# Tuning a minibinder against a haemolysin-type domain protein

The target, a haemolysin-type calcium binding-related domain-containing protein from Burkholderiales: MWTIYLHGGDGNDTLRVRNSDNNYLIGDAGDDILDGAAGWDYLKGGTGNDTFLFGRGSGSDVIQQDGDAQGETDTVLFGPGVAADQLWFRQNGDSLEISIIGTSNKITMKATEVEQFKTSDGKTLLDSQVHNLVQAMAAFSPPAAGQTTLPVNYQSSLNTVIAANWQ

The starting minibinder, 73 residues long: ATTIIIAINLDGDPAEIAKALRKMFDDFVDRNGDKDVAKRLRKKLEKQLKALEKGEYDKDEILEVITAMVENI

Backbone model:
Amino acid sequence: MWTIYLHGGDGNDTLRVRNSDNNYLIGDAGDDILDGAAGWDYLKGGTGNDTFLFGRGSGSDVIQQDGDAQGETDTVLFGPGVAADQLWFRQNGDSLEISIIGTSNKITMKATEVEQFKTSDGKTLLDSQVHNLVQAMAAFSPPAAGQTTLPVNYQSSLNTVIAANWQ
Amino acid sequence: ATTIIIAINLDGDPAEIAKALRKMFDDFVDRNGDKDVAKRLRKKLEKQLKALEKGEYDKDEILEVITAMVENI
């Protein structure tokens, strides 16, 4: 199998690799779109306004940004079939982890590295609001494998917080 | 099972990009038994190798060839 290291260089690039091996996607300069798809992928947007695609079947991806994002907006865009109430937020020190409930799909980044998070149905969560979700979810264990919706006993605490922050 | 490392800088030296694409395709042919897929990919690859030789390549077309190999292996 292949391990692929792929640099986009200057310009607005779309970097996509769809295999089960580890891949390294580096956008470099420009407004880039990075999609590691399956496997364990390392994603580095570089400078510019970059978009990281993540969804069901993406496995475990890591975002690492090098530069200051002053005036830049980096985004995680969650794929089709991933609603705001299907995302689980955990923070462990400086590490932010967002997983799709009931699955092993997760994307990890240094906290504050990404400015916004969007669902394909049009909702947006700003980085400044992530703390509210992390704090609310810390009261619970992540939903068990195979669960596609929040447990009923979580919903009274979490549904309001999710709706207030995902706009 | 052997993992082959493929490194491509799309703004890099066209000769190095061509070398990486050839290495990737040779391994694809060795592991892929569908001769019709390999023949179609060979045509796409040869077009990009000519473009790389002239320095007139399109990044999206290089990515399309890479993606096609990855998805069909």
């Amino acid at each position: 199998m292949w391990t692929i290291y792929l640099h986009g260089g200057d310009g607005n690039d779309t970097l996509r690799v769809r295999n089960s091996d580890n891949n390294y996607l580096i956008g470099d300069a420009g407004d880039d779109i990075l999609d590691g798809a399956a496997g364990w992928d390392y994603l580095k947007g570089g400078t510019g306004n970059d978009t990281f695609l993540f969804g069901r079947g993406s496995g475990s991806d890591v975002i690492q940004q090098d530069g200051d994002a002053q005036g830049e907006t980096d985004t995680v865009l969650f794929g089709p079939g991933v609603a705001a109430d299907q995302l689980w937020f955990r923070q462990n020190g400086d590490s932010l982890e967002i997983s799709i409930i009931g699955t092993s799909n997760k994307i990890t980044m240094k906290a504050t590295e990404v400015e916004q998070f969007k669902t394909s149905d049009g909702k947006t969560l700003l980085d400044s609001q992530v703390h509210n979700l992390v704090q609310a979810m810390a009261a619970f264990s992540p939903p068990a494998a195979g669960q596609t919706t929040l447990p009923v006993n979580y919903q009274s605490s979490l549904n309001t917080v999710i709706a207030a922050n995902w706009q | 099972a052997t993992t082959i490392i493929i490194a491509i800088n799309l703004d890099g030296d066209p000769a190095e990009i061509a070398k990486a694409l050839r290495k990737m395709f040779d391994d694809f042919v060795d592991r892929n038994g569908d001769k019709d897929v390999a023949k179609r990919l060979r045509k796409k690859l040869e077009k990009q190798l000519k473009a790389l030789e002239k320095g007139e390549y399109d990044k999206d077309e290089i990515l399309e060839v890479i993606t096609a190999m990855v998805e069909n292996i």

The site comprises two target strands, Met1 to His7 and Asp13 to Val17, and the loop residues Gly8 to Asp10, Arg18, Asn19 and Asp21. The binder's first strand pairs with the target's first strand, while its first and third helices gather around target Trp2.

All structures and outcomes here are computed rather than measured, so real binding may differ. Each trial mutates the template, the best design so far, which is replaced only by a variant predicted to bind better. Residues belong to the binder unless marked as the target's.

## Trial 1

Problem: Asp27, in the first helix, hydrogen-bonds to target Trp2. Judge serine in place of Asp27: does predicted binding drop?

Solution: Yes, it drops. Serine still hydrogen-bonds to target Trp2 and also packs against it. The charged aspartate may be the stronger partner for the indole NH.

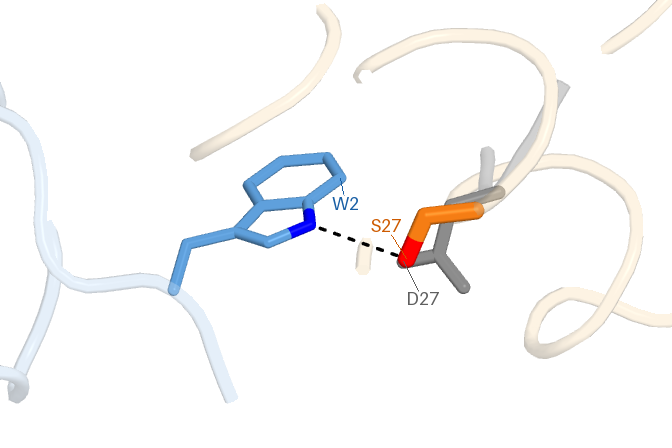
Serine (orange) in place of Asp27 (gray), with target Trp2 in blue. Only one of the repeated predictions is pictured each time, with dashes for its possible hydrogen bonds; the text counts only contacts that most of the models share.

## Trial 2

Problem: Val70, in the third helix, rests against target Trp2, Arg18 and Asn19. Is tyrosine in place of Val70 bad news for binding?

Solution: Yes, predicted binding suffers. The variant cannot be placed reliably on the target, so its contacts are unknown. The ring is plausibly too large for this spot.

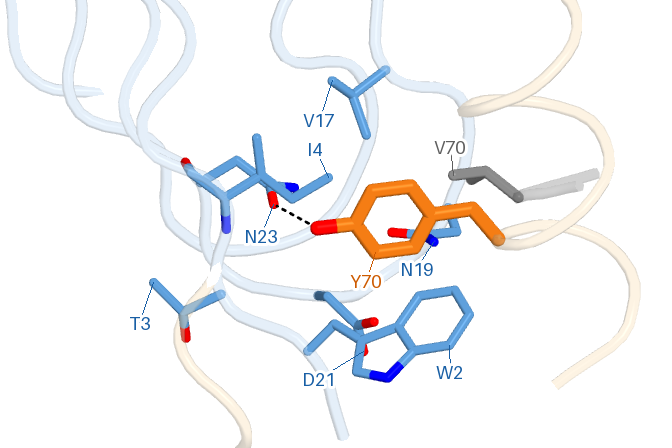
Tyrosine in place of Val70, with target Trp2, Ile4, Val17 and Asn19.

## Trial 3

Problem: This trial combines tyrosine in place of Asn9, asparagine in place of Asp26, tryptophan in place of Phe28 and glutamine in place of Ile73. On the strand, Asn9 touches target His7. In the first helix, Asp26 has no lasting target contact and Phe28 touches target Trp2. The terminal Ile73 meets target Met1 and Trp2. Should this variant bind worse than the template?

Solution: No, it is predicted to bind better and becomes the template. Each position keeps its partners, and Asn26 still has none. Larger rings may cover target His7 and Trp2 more fully, but no single mutation can be credited.

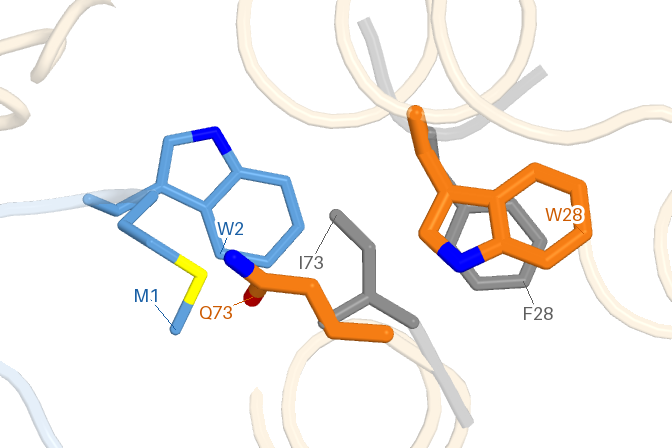
Glutamine in place of Ile73 and tryptophan in place of Phe28, with target Met1 and Trp2.

## Trial 4

Problem: Ile4, on the strand, forms backbone hydrogen bonds with target Met1 and Thr3 and leans on target Trp2. Judge tryptophan in place of Ile4: does predicted binding fall?

Solution: Yes, it falls. Those contacts survive and Glu71 reaches target Arg18, but Gln73 leaves target Met1. Crowding is possible, though the contacts give no clear explanation.

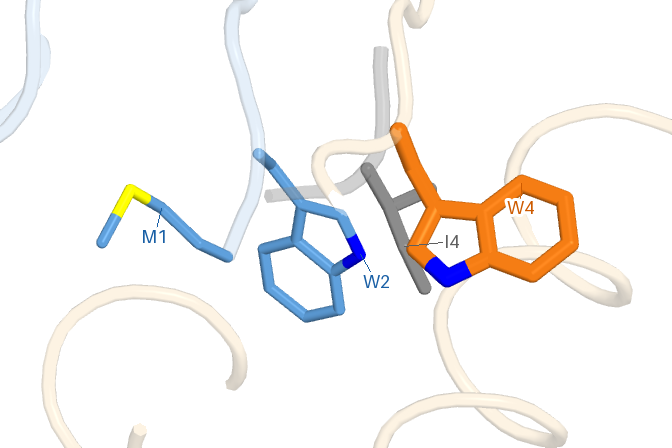
Tryptophan in place of Ile4, with target Met1 and Trp2.

## Trial 5

Problem: Thr67, in the third helix, only grazes target Arg16. Is asparagine in place of Thr67 bad news?

Solution: No, good news: predicted binding rises, and this becomes the template. Asn67 hydrogen-bonds to the backbone of target Arg16 and Arg18 and packs against the latter. Lys59 and Glu71 gain packing, while Thr2 and Gln73 lose contact with target Met1. The longer amide probably reaches backbone groups that threonine cannot.

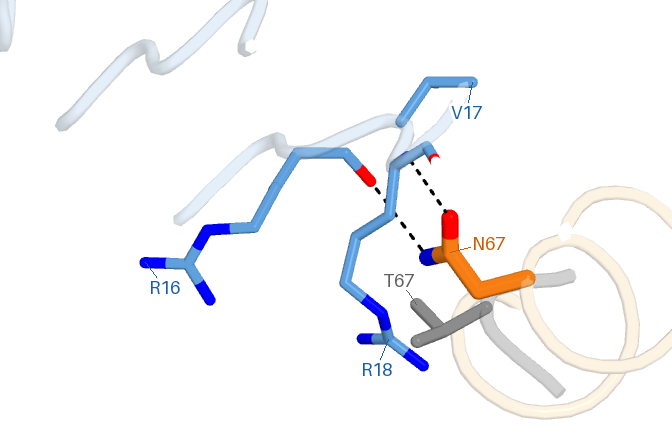
Asparagine in place of Thr67, with target Arg16, Val17 and Arg18.

## Trial 6

Problem: Met24, in the first helix, lies against target Trp2. Should a variant with tryptophan in place of Met24 bind worse than the template?

Solution: Yes, it is predicted to bind far worse. Trp24 touches target Trp2 and Ile4, and Gln73 gains a hydrogen bond to target Trp2, but Asp27 and Met69 lose their hold on that ring. The rigid bulk seems to distort the pocket around it.

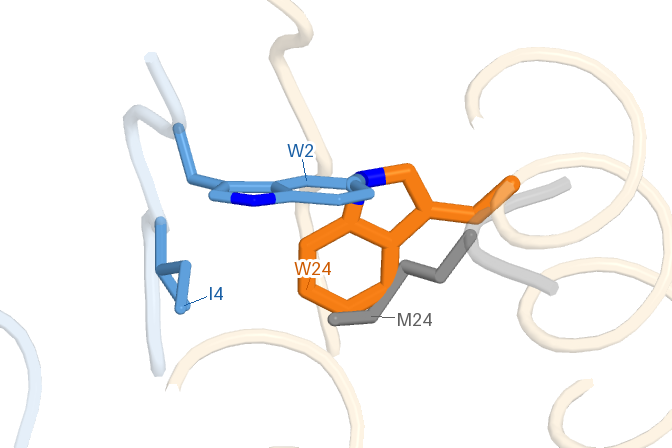
Tryptophan in place of Met24, with target Trp2 and Ile4.

## Trial 7

Problem: Thr3, early in the strand, just brushes target Met1 and Thr3. Judge valine in place of Thr3: does predicted binding drop?

Solution: No, it holds steady, and the template stays. Valine makes equally faint contact, although Thr2 regains a backbone hydrogen bond with target Met1. The threonine hydroxyl appears dispensable.

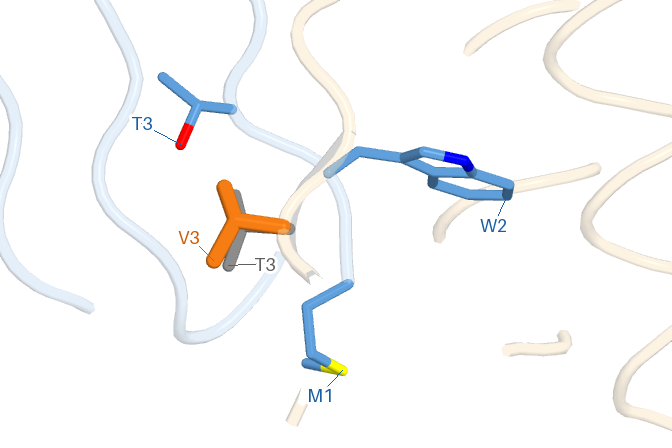
Valine in place of Thr3, with target Met1, Trp2 and Thr3.

## Trial 8

Problem: Met24 sets its flexible side chain against target Trp2. Is tyrosine in place of Met24 bad news?

Solution: Yes, predicted binding suffers badly. Tyrosine hardly reaches target Trp2, and Asp27 again loses its hydrogen bond to that ring as Gln73 gains one. Both aromatic replacements suggest that the pocket needs methionine's slim, pliable shape.

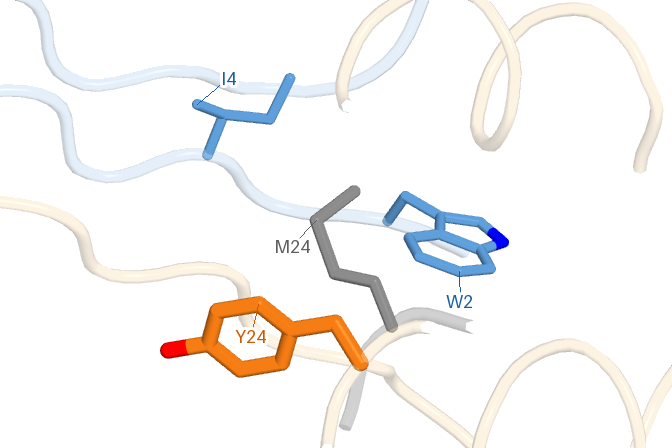
Tyrosine in place of Met24, with target Trp2 and Ile4.

## Trial 9

Problem: Thr3 makes only glancing contact with target Met1 and Thr3. Should phenylalanine in place of Thr3 give worse binding than the template?

Solution: No, the prediction is about the same. The ring settles against target Met1, but this edge of the interface probably contributes little.

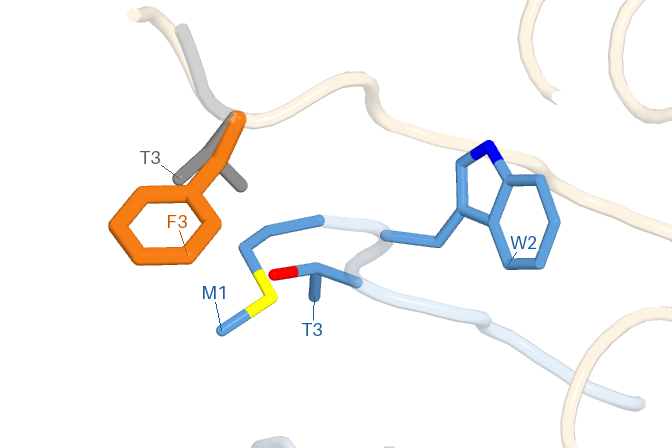
Phenylalanine in place of Thr3, with target Met1, Trp2 and Thr3.

## Trial 10

Problem: Leu10, in the loop after the strand, touches target Leu6 and shares a backbone hydrogen bond with target His7. Judge phenylalanine in place of Leu10: does predicted binding fall?

Solution: No, it holds level. The backbone bond remains, while packing shifts to target His7 and Gly8. One set of contacts apparently compensates for the other.

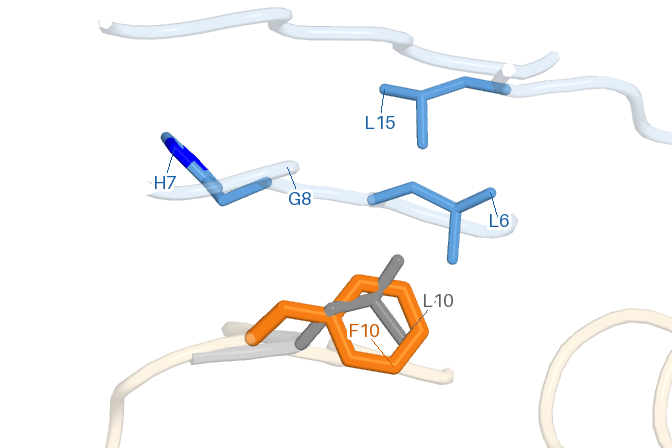
Phenylalanine in place of Leu10, with target Leu6, His7, Gly8 and Leu15.

## Trial 11

Problem: Asn67 hydrogen-bonds to the backbone of target Arg16 and Arg18. Is aspartate in place of Asn67 bad news?

Solution: Yes, predicted binding suffers severely, and no dependable arrangement of the complex emerges. An acid near arginines looks attractive, but the hydrogen bonds here involve their backbone. Aspartate lacks asparagine's donor group and may face a carbonyl oxygen that repels it.

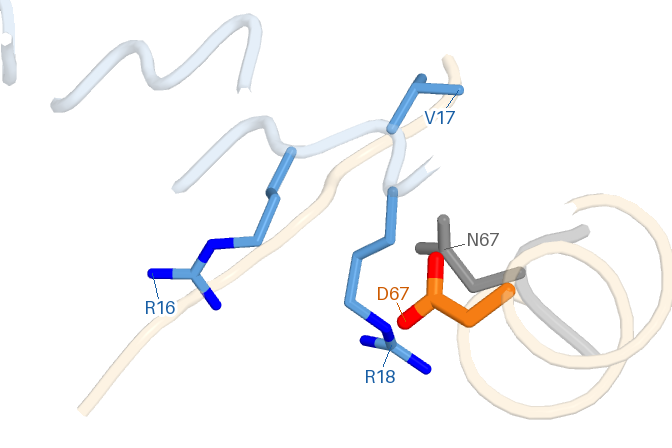
Aspartate in place of Asn67, laid onto the template's pose, with target Arg16, Val17 and Arg18.

## Trial 12

Problem: Ala7, on the strand, scarcely meets target Tyr5. Should a variant with glutamate in place of Ala7 bind worse than the template?

Solution: No, it is expected to bind better and becomes the template. Glu7 lies against target Tyr5 and His7 and hydrogen-bonds to the histidine. Its length likely lets it cover the rings while offering a polar tip.

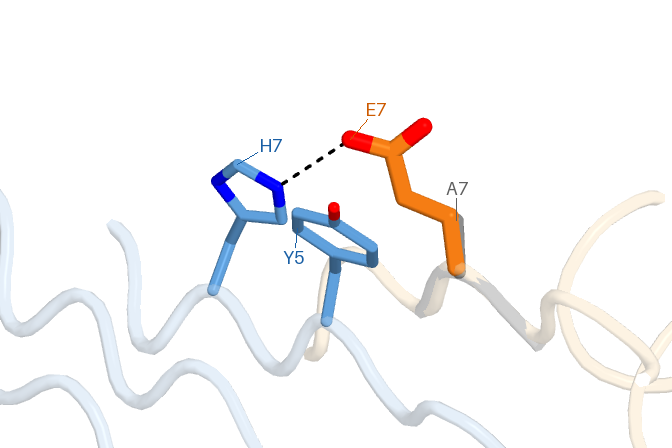
Glutamate in place of Ala7, with target Tyr5 and His7.

## Trial 13

Problem: Val70 now nestles among target Trp2, Val17, Arg18 and Asn19. Judge alanine in place of Val70: does predicted binding drop?

Solution: No, it holds steady. Alanine keeps only the contact with target Asn19, and Ile6 slips off target Trp2. Valine's extra packing seems to matter less than its many neighbours suggest.

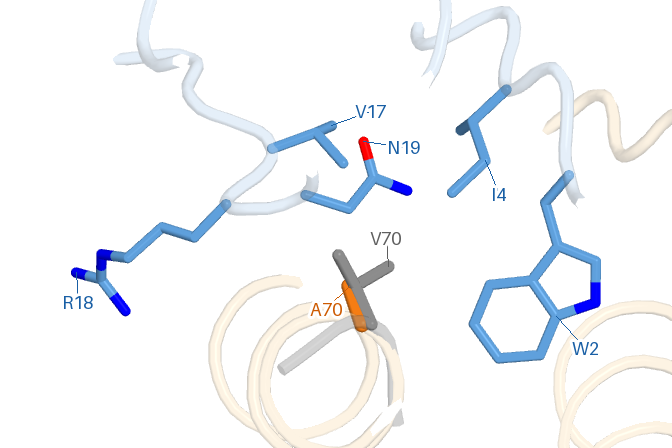
Alanine in place of Val70, with target Trp2, Val17, Arg18 and Asn19.

## Trial 14

Problem: The template retains Val70 against target Trp2, Val17, Arg18 and Asn19. Is leucine in place of Val70 bad news?

Solution: Yes, modelled binding suffers. Leucine touches target Trp2, Ile4 and Asn19, and Glu71 loses its salt bridge to target Arg18. With alanine tolerated and tyrosine also unfavorable, this position appears to have a size limit.

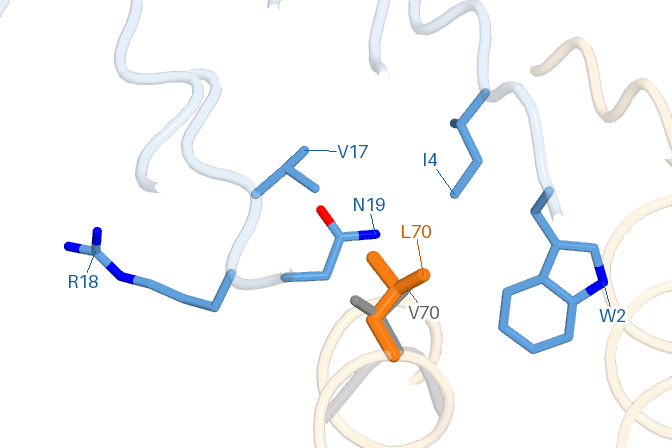
Leucine in place of Val70, with target Trp2, Ile4, Arg18 and Asn19.

## Trial 15

Problem: Leu63, in the third helix, contacts target Leu6. Should isoleucine in place of Leu63 give worse binding than the template?

Solution: No, it is predicted to be about the same. Isoleucine touches target Leu6 and Leu15, and this hydrophobic patch seems to accept either branching pattern.

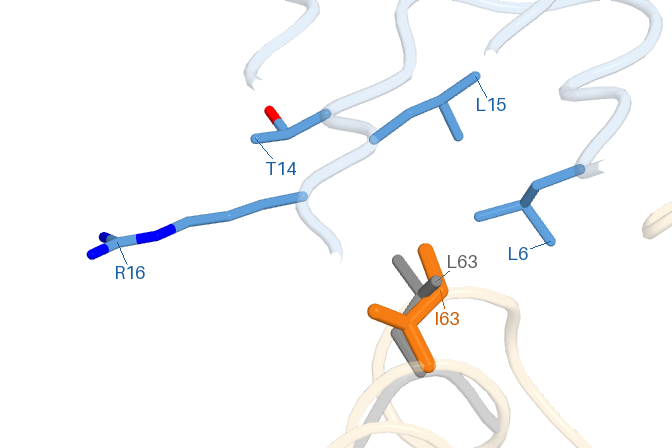
Isoleucine in place of Leu63, with target Leu6, Thr14, Leu15 and Arg16.

## Trial 16

Problem: Ile8, on the strand, pairs with the backbone of target Tyr5 and His7 and rests on target Leu6. Judge tryptophan in place of Ile8: does predicted binding fall?

Solution: Yes, it falls steeply. The local contacts persist and Asn67 reaches target Val17, but Met69 and Val70 come away from target Trp2. The large ring may push the third helix out of position.

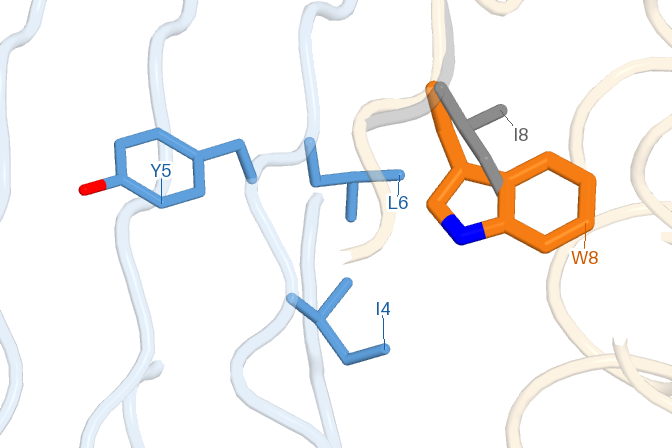
Tryptophan in place of Ile8, with target Ile4, Tyr5 and Leu6.

## Trial 17

Problem: This trial puts alanine in place of Glu7, asparagine in place of Tyr9, threonine in place of Asn67 and isoleucine in place of Gln73. Glu7 engages target Tyr5 and His7, Tyr9 target His7, Asn67 target Arg16 and Arg18, and Gln73 target Trp2 and Asp21. Is restoring these starting residues bad news?

Solution: Yes, predicted binding suffers greatly. The hydrogen bonds these side chains make to target His7, Arg16, Arg18 and Asp21 disappear. That agrees with the separate gains from Glu7 and Asn67, but leaves the shares of Tyr9 and Gln73 unresolved.

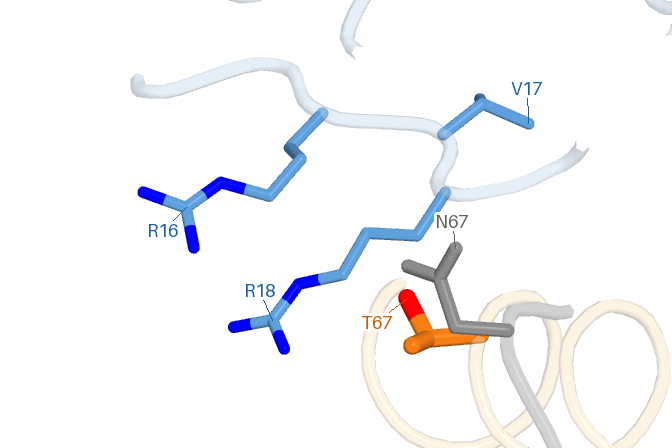
Threonine in place of Asn67, with target Arg16, Val17 and Arg18.

## Trial 18

Problem: Ile5, on the strand, lies against target Tyr5. Should a variant with arginine in place of Ile5 bind worse than the template?

Solution: No, it is expected to bind about equally. Arginine keeps the packing and adds a hydrogen bond to target Tyr5, perhaps offset by the cost of restraining a flexible, well-solvated side chain.

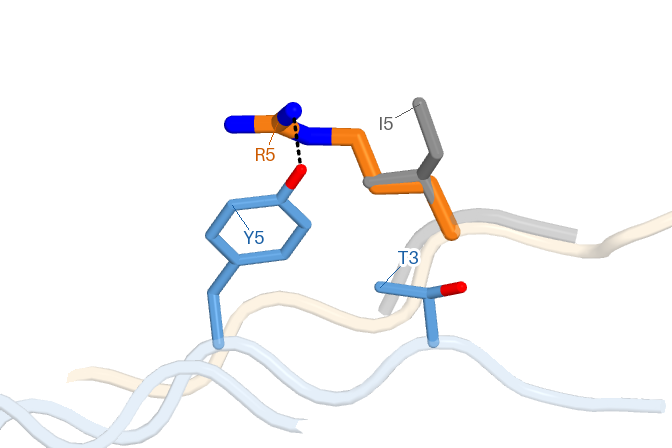
Arginine in place of Ile5, with target Thr3 and Tyr5.

## Trial 19

Problem: The third helix takes methionine in place of Ile66, arginine in place of Asn67, glycine in place of Val70 and leucine in place of Glu71. Ile66 skims target Ile4 and Leu6, and Asn67 bonds to the backbone of target Arg16 and Arg18. Val70 touches target Trp2 and Val17 to Asn19, and Glu71 forms a salt bridge with target Arg18. Judge the combination: does predicted binding drop?

Solution: Yes, it drops sharply. Met66 packs against target Ile4 and Leu6, Arg67 against target Arg16 and Leu71 against target Arg18. However, the hydrogen bonds and salt bridge vanish, Gly70 makes little contact, and Gln73 loses its bond to target Asp21. These losses probably outweigh the new packing, though no one mutation can be blamed.

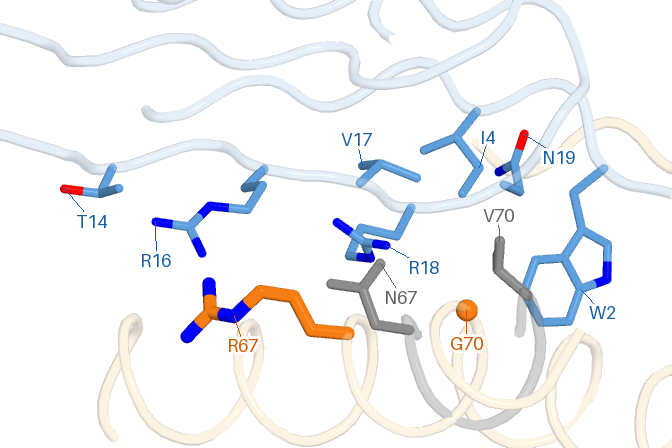
Glycine in place of Val70 and arginine in place of Asn67, with target Trp2 and Arg16 to Asn19.

## The resulting design and its lessons

The best design is the template from trial 12, predicted to bind far better than the start, with a confidently modelled interface. It carries Glu7, Tyr9, Asn26, Trp28, Asn67 and Gln73.

Its sequence: ATTIIIEIYLDGDPAEIAKALRKMFNDWVDRNGDKDVAKRLRKKLEKQLKALEKGEYDKDEILEVINAMVENQ

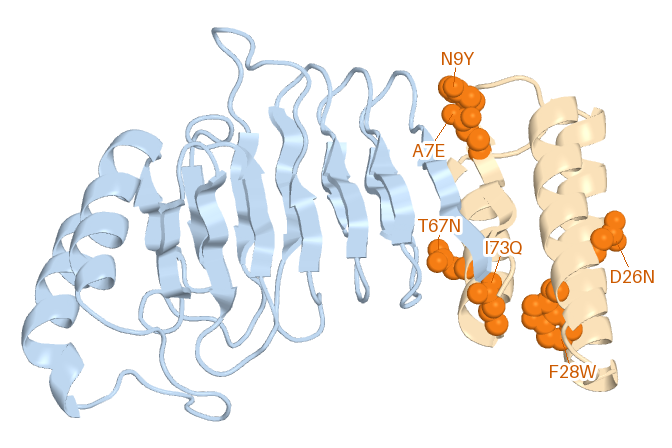
The final complex, with the target pale blue, the binder pale orange and side chains that differ from the start as orange spheres.

What does this target want from a binder? The predictions favor a strand that pairs with target Met1 to His7 through the backbone of Ile4, Ile6 and Ile8, extended by Thr2 and Leu10. They also favor a snug pocket for target Trp2, with flexible Met24 and hydrogen-bonding Asp27 alongside Ile4, Ile6, Trp28, Met69 and Val70.

The clearest predicted gains come from polar side chains with enough reach: glutamate at position 7 for target His7, and asparagine at 67 for the backbone of target Arg16 and Arg18. Lys59 and Glu71 add salt bridges to target Asp13 and Arg18, though neither is tested alone. Positions 3, 5, 10 and 63 tolerate the replacements tried.

The predictions favor keeping position 70 no larger than valine, and avoiding aromatic rings at 24, tryptophan at 4 or 8, serine at 27 and aspartate at 67.